# Designing a nanobody against Rnk

The target is the RNA polymerase-binding protein Rnk from Cytophagales.

Target sequence: MNTLIISRLDYQRLQQWIGRAKTDFNFSNNQTNEILRTVNEATLLDPADMPADVVTMNSRVRLTYPESNHTLEVQLVYPELANIEKKRISIFAPLAVAILGCRQGTLTKMNTPNGTVTIKIEEVIYQPEAAGHMAL

Starting nanobody, numbered sequentially along the chain: QVQLVESGGGLVQPGGSLRLSCAASGSGFIIFAMGWYRQAPGEQRESVASMDESGTPKYADSVKGRFTISRDNAKNTVALQMNSLKPEDTAVYYCHALVLSDEGLDEYWGQGTQVTVSS

Predicted structure:
């Protein structure tokens, strides 16, 4: 399964943030174009219809590095809440681009300055849609 | 950027002990996992021990029970206590860190430190 699933609400919010990205957060066109490409290829569902095991905005996820099976928990957030040292990663960061819309269990790759890294989505720990937190 | 500073190698007799240490410095990142690889002459580099932020260790089968990894998350340091050393442990040991930053997830390597076990 390579089809990404993104909620219509997250899609709308992402489009708004992409329009603000160069003004408010000084992100490059390459960063915003990468997330745009990802979301434009996705299947869109209403928030109530989102499968619980899909990574959505504001989700907390456990990631595994397959070569060592080590794990890290992160939360995807919109840029104003980003704080890497508190494990809140911006949607425009390469890791977030690589995992948004993917299902639990998926192996995904992200580009880094030194090459390509593979990450497994081990578990969606918290998904706002599944928890009934639709207003986030 | 992340810089890895390592220490602790040397020459030791079979049955002896050494302690390797490595510190990651810099800001704007978190350490996903940190540990050691080693490479003997003519062989491929292999994982020895590593530890994630939660403190879960992973060891190569060849060192289980003899090596102990520990990590201080506040200082971004990791140490490897190597006991009951054998000639087969002779190698260059490289500190390794898997680091998450705003630029993504990437690997960093130390310069390596020689461990020699011989009588």
């Amino acid at each position: 399964m390579n089809t990404l699933i993104i909620s219509r609400l997250d899609y709308q919010r992402l489009q708004q943030w992409i329009g603000r990205a160069k003004t408010d957060f000084n992100f490059s066109n390459n960063q915003t174009n990468e997330i745009l490409r990802t979301v434009n290829e996705a299947t869109l569902l209403d928030p109530a219809d989102m499968p619980a095991d899909v990574v959505t905005m504001n989700s907390r996820v456990r990631l595994t590095y397959p070569e060592s099976n080590h794990t890290l928990e992160v939360q995807l957030v919109y840029p104003e809440l980003a704080n890497i040292e508190k494990k809140r990663i911006s949607i425009f960061a390469p890791l977030a681009v690589a995992i948004l819309g993917c299902r639990q269990g998926t192996l995904t790759k992200m580009n880094t300055p030194n090459g390509t890294v593979t990450i497994k989505i081990e578990e969606v720990i918290y998904q706002p849609e599944a928890a009934g937190h639709m207003a986030l | 950027q992340v810089q890895l500073v390592e220490s602790g190698g040397g020459l030791v007799q079979p049955g002896g002990s050494l302690r390797l240490s490595c510190a990651a410095s810099g800001s704007g990142f978190i350490i996903f996992a940190m540990g050691w690889y080693r490479q003997a002459p003519g062989e491929q580099r292999e994982s020895v021990a590593s530890m994630d932020e939660s403190g879960t260790p992973k060891y190569a089968d060849s060192v289980k029970g003899r090596f102990t990894i520990s990590r201080d998350n506040a200082k971004n340091t990791v140490a490897l206590q190597m006991n009951s050393l054998k000639p087969e442990d002779t190698a260059v040991y490289y500190c390794h860190a898997l680091v998450l930053s705003d630029e993504g997830l990437d690997e960093y390597w130390g310069q390596g430190t020689q461990v020699t076990v011989s009588s």

Every structure and every effect on binding described here comes from computation, not experiment.

## F32Y

In the binder's CDR1, F32 nestles against target L63, T64, Y65, H70, T71 and L72. What does adding a hydroxyl do?

Predicted affinity is far lower than for the starting design, and the variant cannot be placed reliably. Burying a polar group among the target's leucines may be costly.

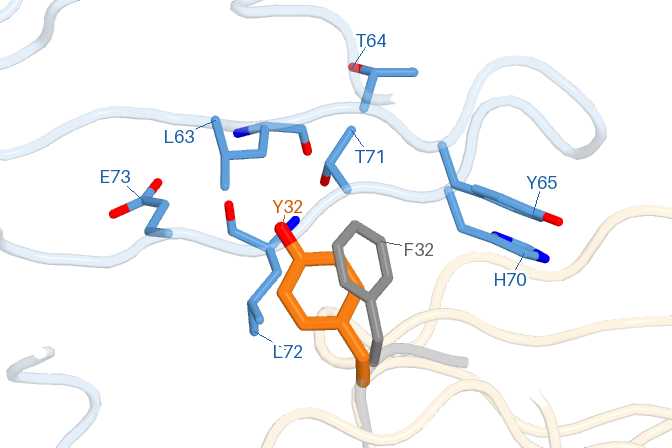
F32Y is overlaid on the earlier pose near target L63, Y65 and L72, with the old side chain gray, the new one orange and target residues blue. In every panel, a dashed line is a polar contact in that particular model; the description keeps to bonds found in a majority of the models.

## E103K

The binder's E103, in CDR3, only grazes target P94 and P113. Does reversing its charge matter?

The substitution is predicted to be deleterious. K103 still brushes P94, while binder F32 loses contact with target L63. The local contacts do not explain the decline.

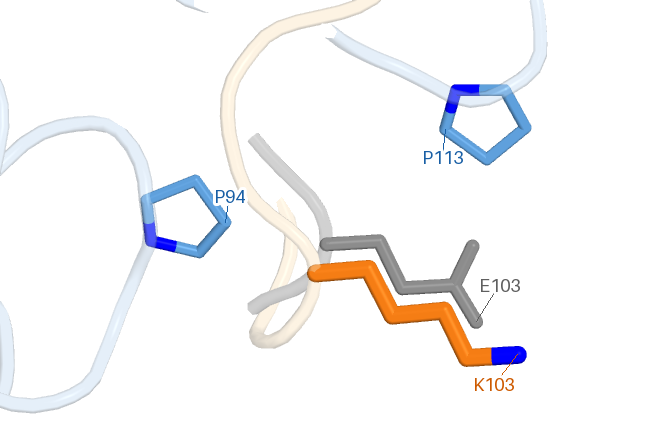
E103K is shown beside target P94 and P113.

## S50T

In CDR2, binder S50 hydrogen-bonds to target H70. How does threonine, which also carries a hydroxyl, compare?

Predicted affinity is much lower, and no dependable pose emerges. The added methyl group may crowd the histidine or turn the hydroxyl away.

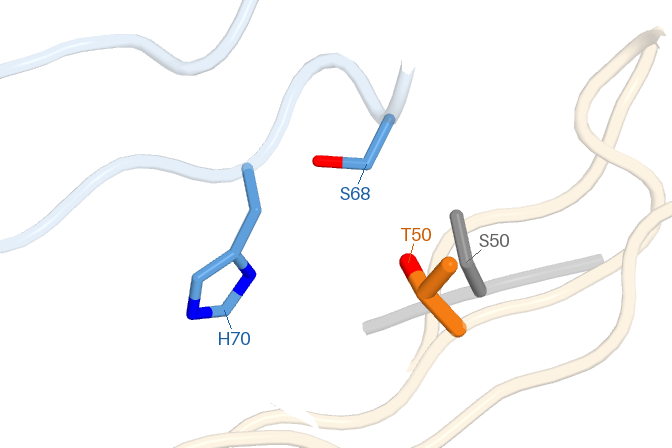
S50T is shown with target S68 and H70.

## I30L/L98F/S101G

Binder I30, in CDR1, rests on target L72, E85 and K87. In CDR3, L98 meets target Y65 and S101 skims I84. What follows from changing all three?

The combination is predicted to be strongly deleterious, leaving the binding geometry uncertain. Altered packing or a looser loop could be responsible, but no single substitution can be blamed.

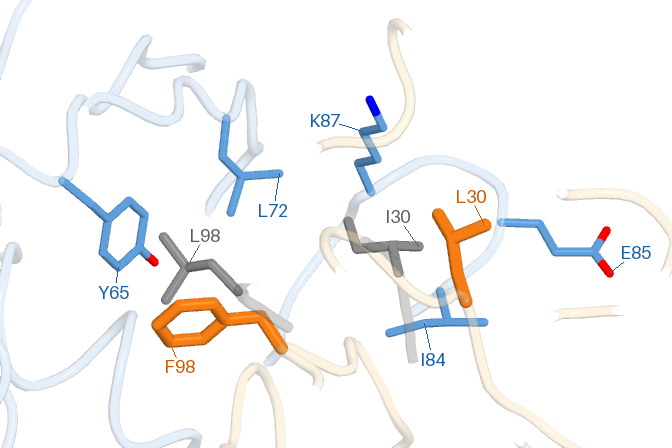
I30L and L98F appear with target Y65, L72, E85 and K87.

## D52Q

Binder D52 lies in CDR2, against target H70. How does a longer, uncharged side chain fare?

Predicted affinity is far lower, with no trustworthy model of the complex. Glutamine may need more room than this site offers.

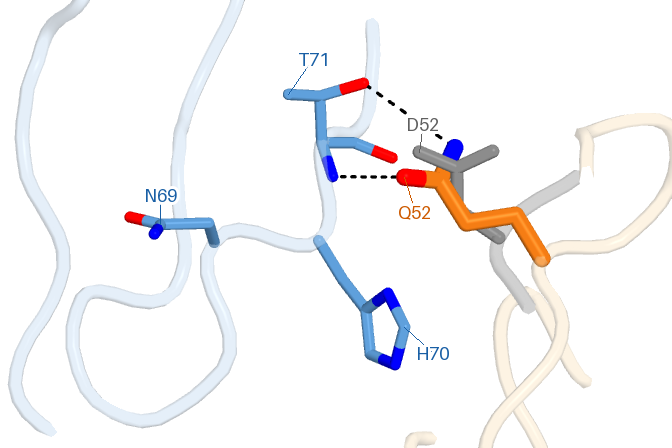
D52Q is shown near target N69, H70 and T71.

## G28Y/F29K/L100F

The binder's G28 and F29, in CDR1, lightly touch target I84 and E85, while L100 in CDR3 sits against target I84 and L95. What happens when aromatic rings are redistributed and a charge is added?

This variant has much lower predicted affinity and no settled pose. Extra bulk at 28 or 100, or losing a ring that supports CDR1, might contribute; the effects cannot be separated.

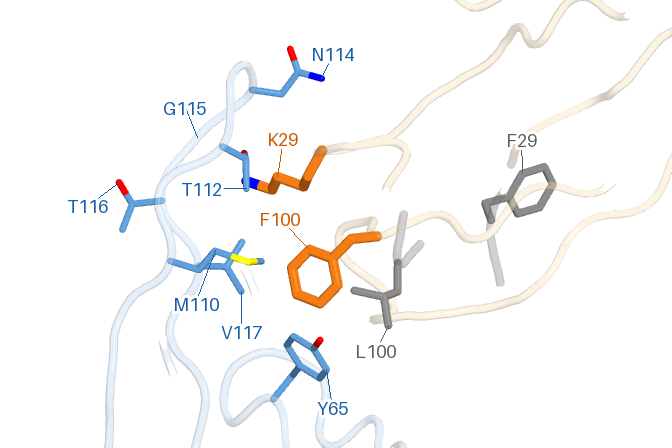
L100F and F29K appear with target Y65, M110, T112, N114 and V117.

## D52L

The starting design remains the best design so far, with D52 against target H70. What if a nonpolar side chain takes its place?

Leucine is predicted to be highly deleterious, and its contacts cannot be assigned reliably. Since polar glutamine fares similarly, size is a plausible shared problem.

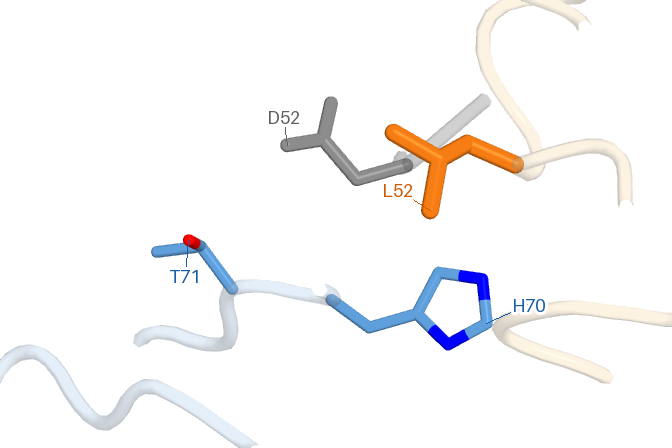
D52L is shown beside target H70 and T71.

## E107N

In CDR3, binder E107 hydrogen-bonds to target Y65. What does a shorter, neutral amide do here?

Predicted affinity is far higher, making this the best design so far. N107 gives up the Y65 bond, and a backbone hydrogen bond to target N114 appears. Removing length or charge may let the loop settle more comfortably.

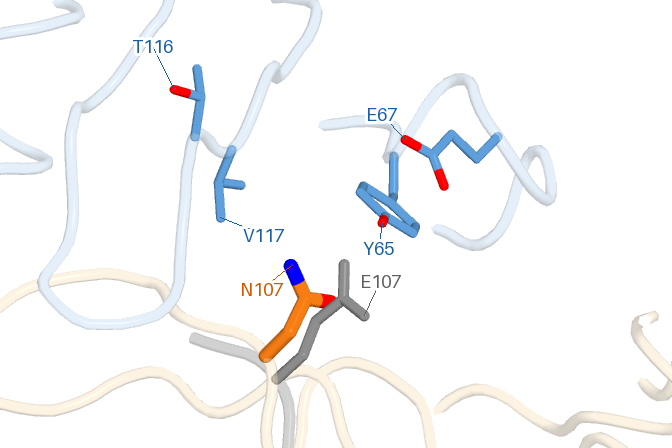
E107N is shown with target Y65, E67, T116 and V117.

## E103L

With E107N carried forward, binder E103 just brushes target P94. Does a hydrophobic replacement make a difference?

The substitution is predicted to be neutral and is not kept. L103 only skims target P94 and P113, probably burying too little surface to matter.

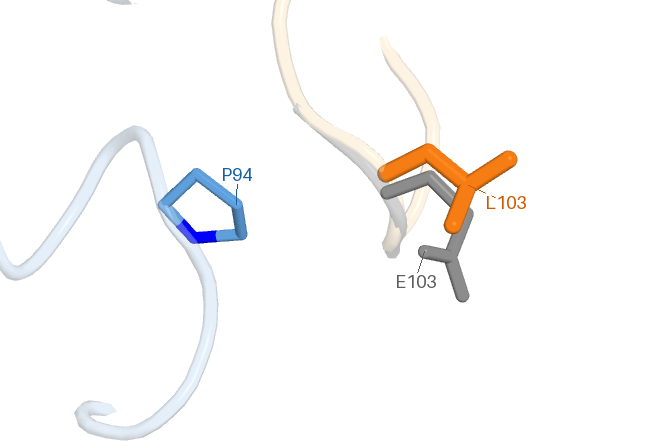
E103L is shown near target P94.

## D52G

Binder D52 now touches target H70 and hydrogen-bonds to the backbone of T71. What happens without its side chain?

Predicted affinity is higher, and D52G joins E107N in the best design so far. Binder G52 and M51 both form backbone hydrogen bonds to target H70, although binder F32 loses contact with that histidine. Glycine probably lets the backbone approach closely, consistent with the poor results for glutamine and leucine.

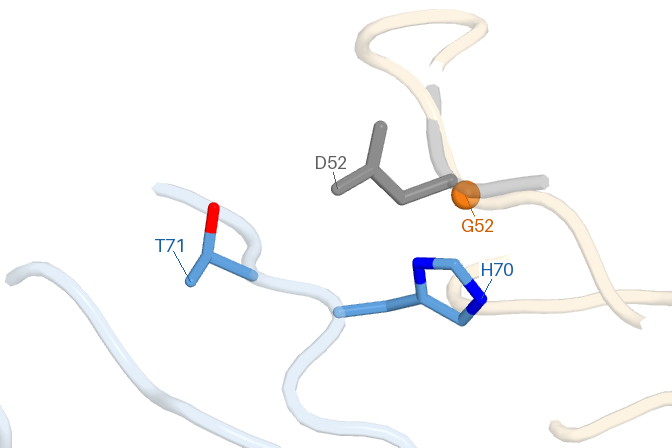
D52G is shown with target H70 and T71.

## E103K with D52G/E107N

Binder E103 still makes only glancing contact with target P94. How does lysine fare in this background?

Predicted affinity is essentially unchanged, so E103 stays. K103 makes the same faint contact, suggesting that its earlier penalty depends on the surrounding sequence.

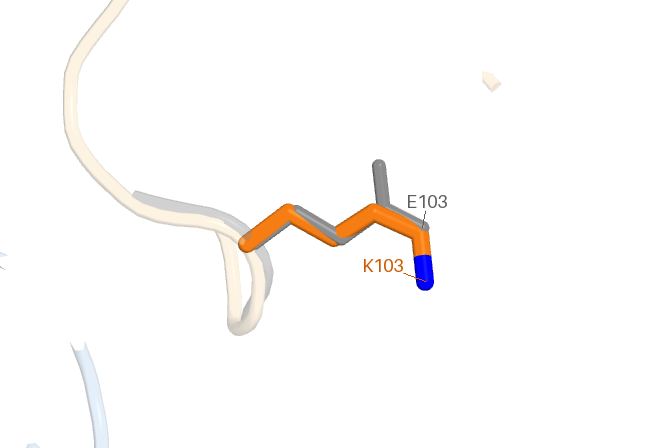
E103K is shown with no target residue close enough to draw.

## F32Y/L100S/D106Y

Binder F32 contacts target L63, T64, Y65, T71, L72 and I119, and binder L100 meets target I84 and L95. In CDR3, D106 hydrogen-bonds to target T112 and N114. What does replacing all three do?

Predicted affinity is far lower, and the pose is unresolved. F32Y is already predicted to be deleterious alone; losing leucine's packing and aspartate's hydrogen bonds may add to the cost.

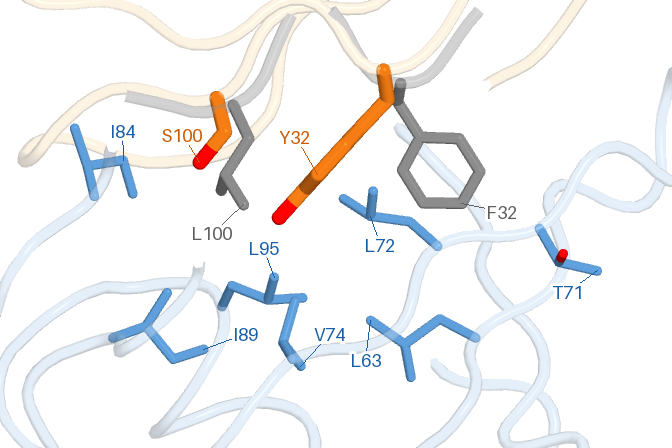
F32Y and L100S are overlaid on the earlier pose near target L63, L72, I84 and L95.

## T56I/E103K/N107E

Binder T56, in CDR2, grazes target H70, binder E103 brushes target P94, and binder N107 bonds through its backbone to target N114. How do these substitutions combine?

Together they are predicted to be deleterious. Those contacts persist, but binder D106 loses its hydrogen bond to the N114 backbone. Restoring glutamate is a plausible cause, given the E107N result, though this variant does not isolate it.

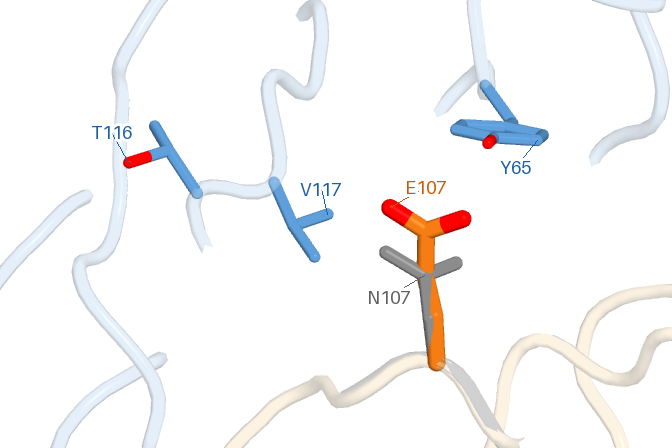
N107E is shown near target Y65, T116 and V117.

## G104L

In CDR3, binder G104 barely reaches target P94. What comes of giving it a side chain?

Leucine is predicted to be neutral and is not adopted. It rests on target P113, while binder H96 gains contact with target Y65 and binder L105 with target L95. Losing glycine's flexibility might offset the added packing.

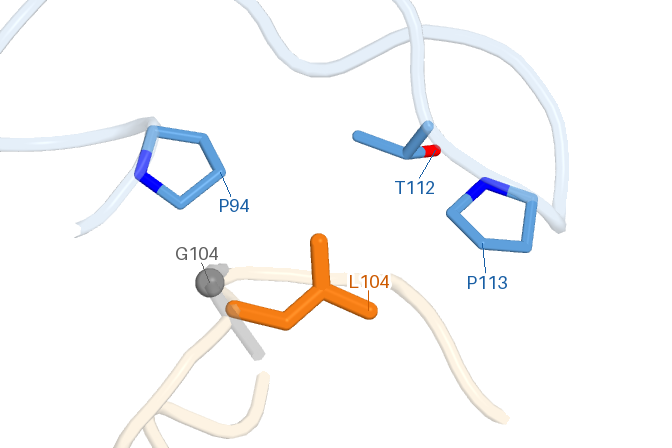
G104L is shown with target P94, T112 and P113.

## L105I

Binder L105, also in CDR3, lies against target V117 and I119. Does moving its branch point matter?

Predicted affinity stays about the same, and leucine is retained. I105 shifts to target L72 and L95. Binder S50 and L98 gain packing against target H70, and binder K58 bonds to the target's S68 backbone, but binder I30 and F32 lose contacts. These gains and losses may cancel.

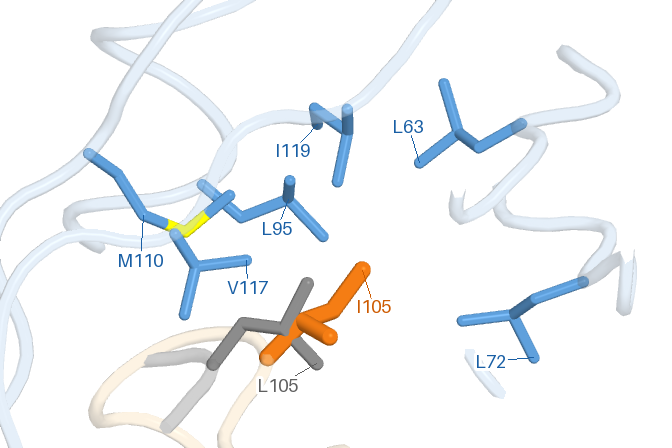
L105I appears among target L72, L95, V117 and I119.

## P57T/E103K/G104R

Binder P57, in CDR2, has no consistent target contact, while E103 and G104 skim target P94. What happens when the binder's proline goes and CDR3 becomes more positive?

The combination is predicted to be beneficial and is carried forward. R104 leans on target P113, T57 grazes target H70, and K103 still brushes P94. Binder T56 gains a hydrogen bond to H70 as binder M51 loses its own, and binder L105 reaches target L95.

CDR2 may adjust once proline is gone, but no substitution can take sole credit. Contact with P113 is unlikely to be the whole explanation, since G104L also provides it.

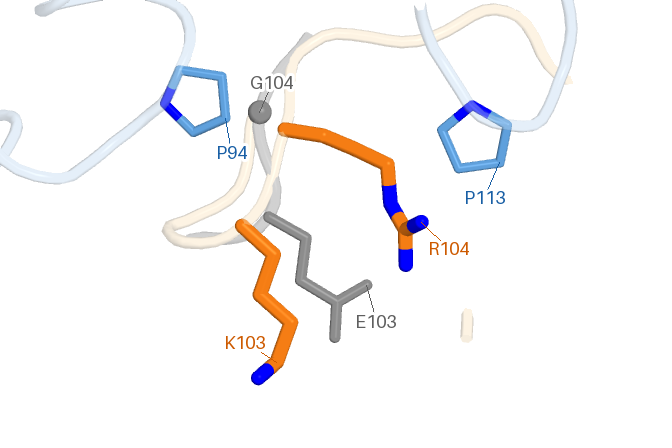
G104R and E103K are shown beside target P94 and P113.

## D52G/P57T/E103K/G104R/E107N

The best design overall carries these substitutions, and its predicted affinity is far higher than that of the starting nanobody.

Final sequence: QVQLVESGGGLVQPGGSLRLSCAASGSGFIIFAMGWYRQAPGEQRESVASMGESGTTKYADSVKGRFTISRDNAKNTVALQMNSLKPEDTAVYYCHALVLSDKRLDNYWGQGTQVTVSS

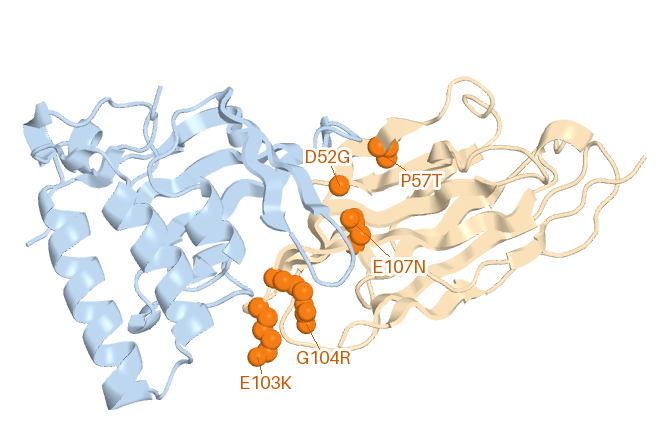
The whole final complex shows the target in pale blue and the binder in pale orange, with side chains that differ from the start as orange spheres.

## What Rnk wants from a binder

The predictions favor a hydrophobic core to the interface. Binder F32 covers the target patch around L63, Y65 and L72, flanked by binder I30. In CDR3, L98 meets target Y65 and V117, L100 meets I84 and L95, and L105 reaches L95, M110, V117 and I119. Isoleucine is tolerated at 105.

Around this core, they favor compact residues that allow hydrogen bonding: binder S50, G52 and T56 at target H70, and binder D106 and N107 at the target loop containing N114. Acidic binder E53 pairs with target K87, although no variant tests it. Binder positions 103 and 104 are more permissive, accepting nonpolar or, in some backgrounds, positive side chains.

The predictions argue against tyrosine at binder position 32, threonine at 50, larger side chains at 52 and glutamate at 107. Close backbone fit appears to count for more than simply adding side-chain contacts.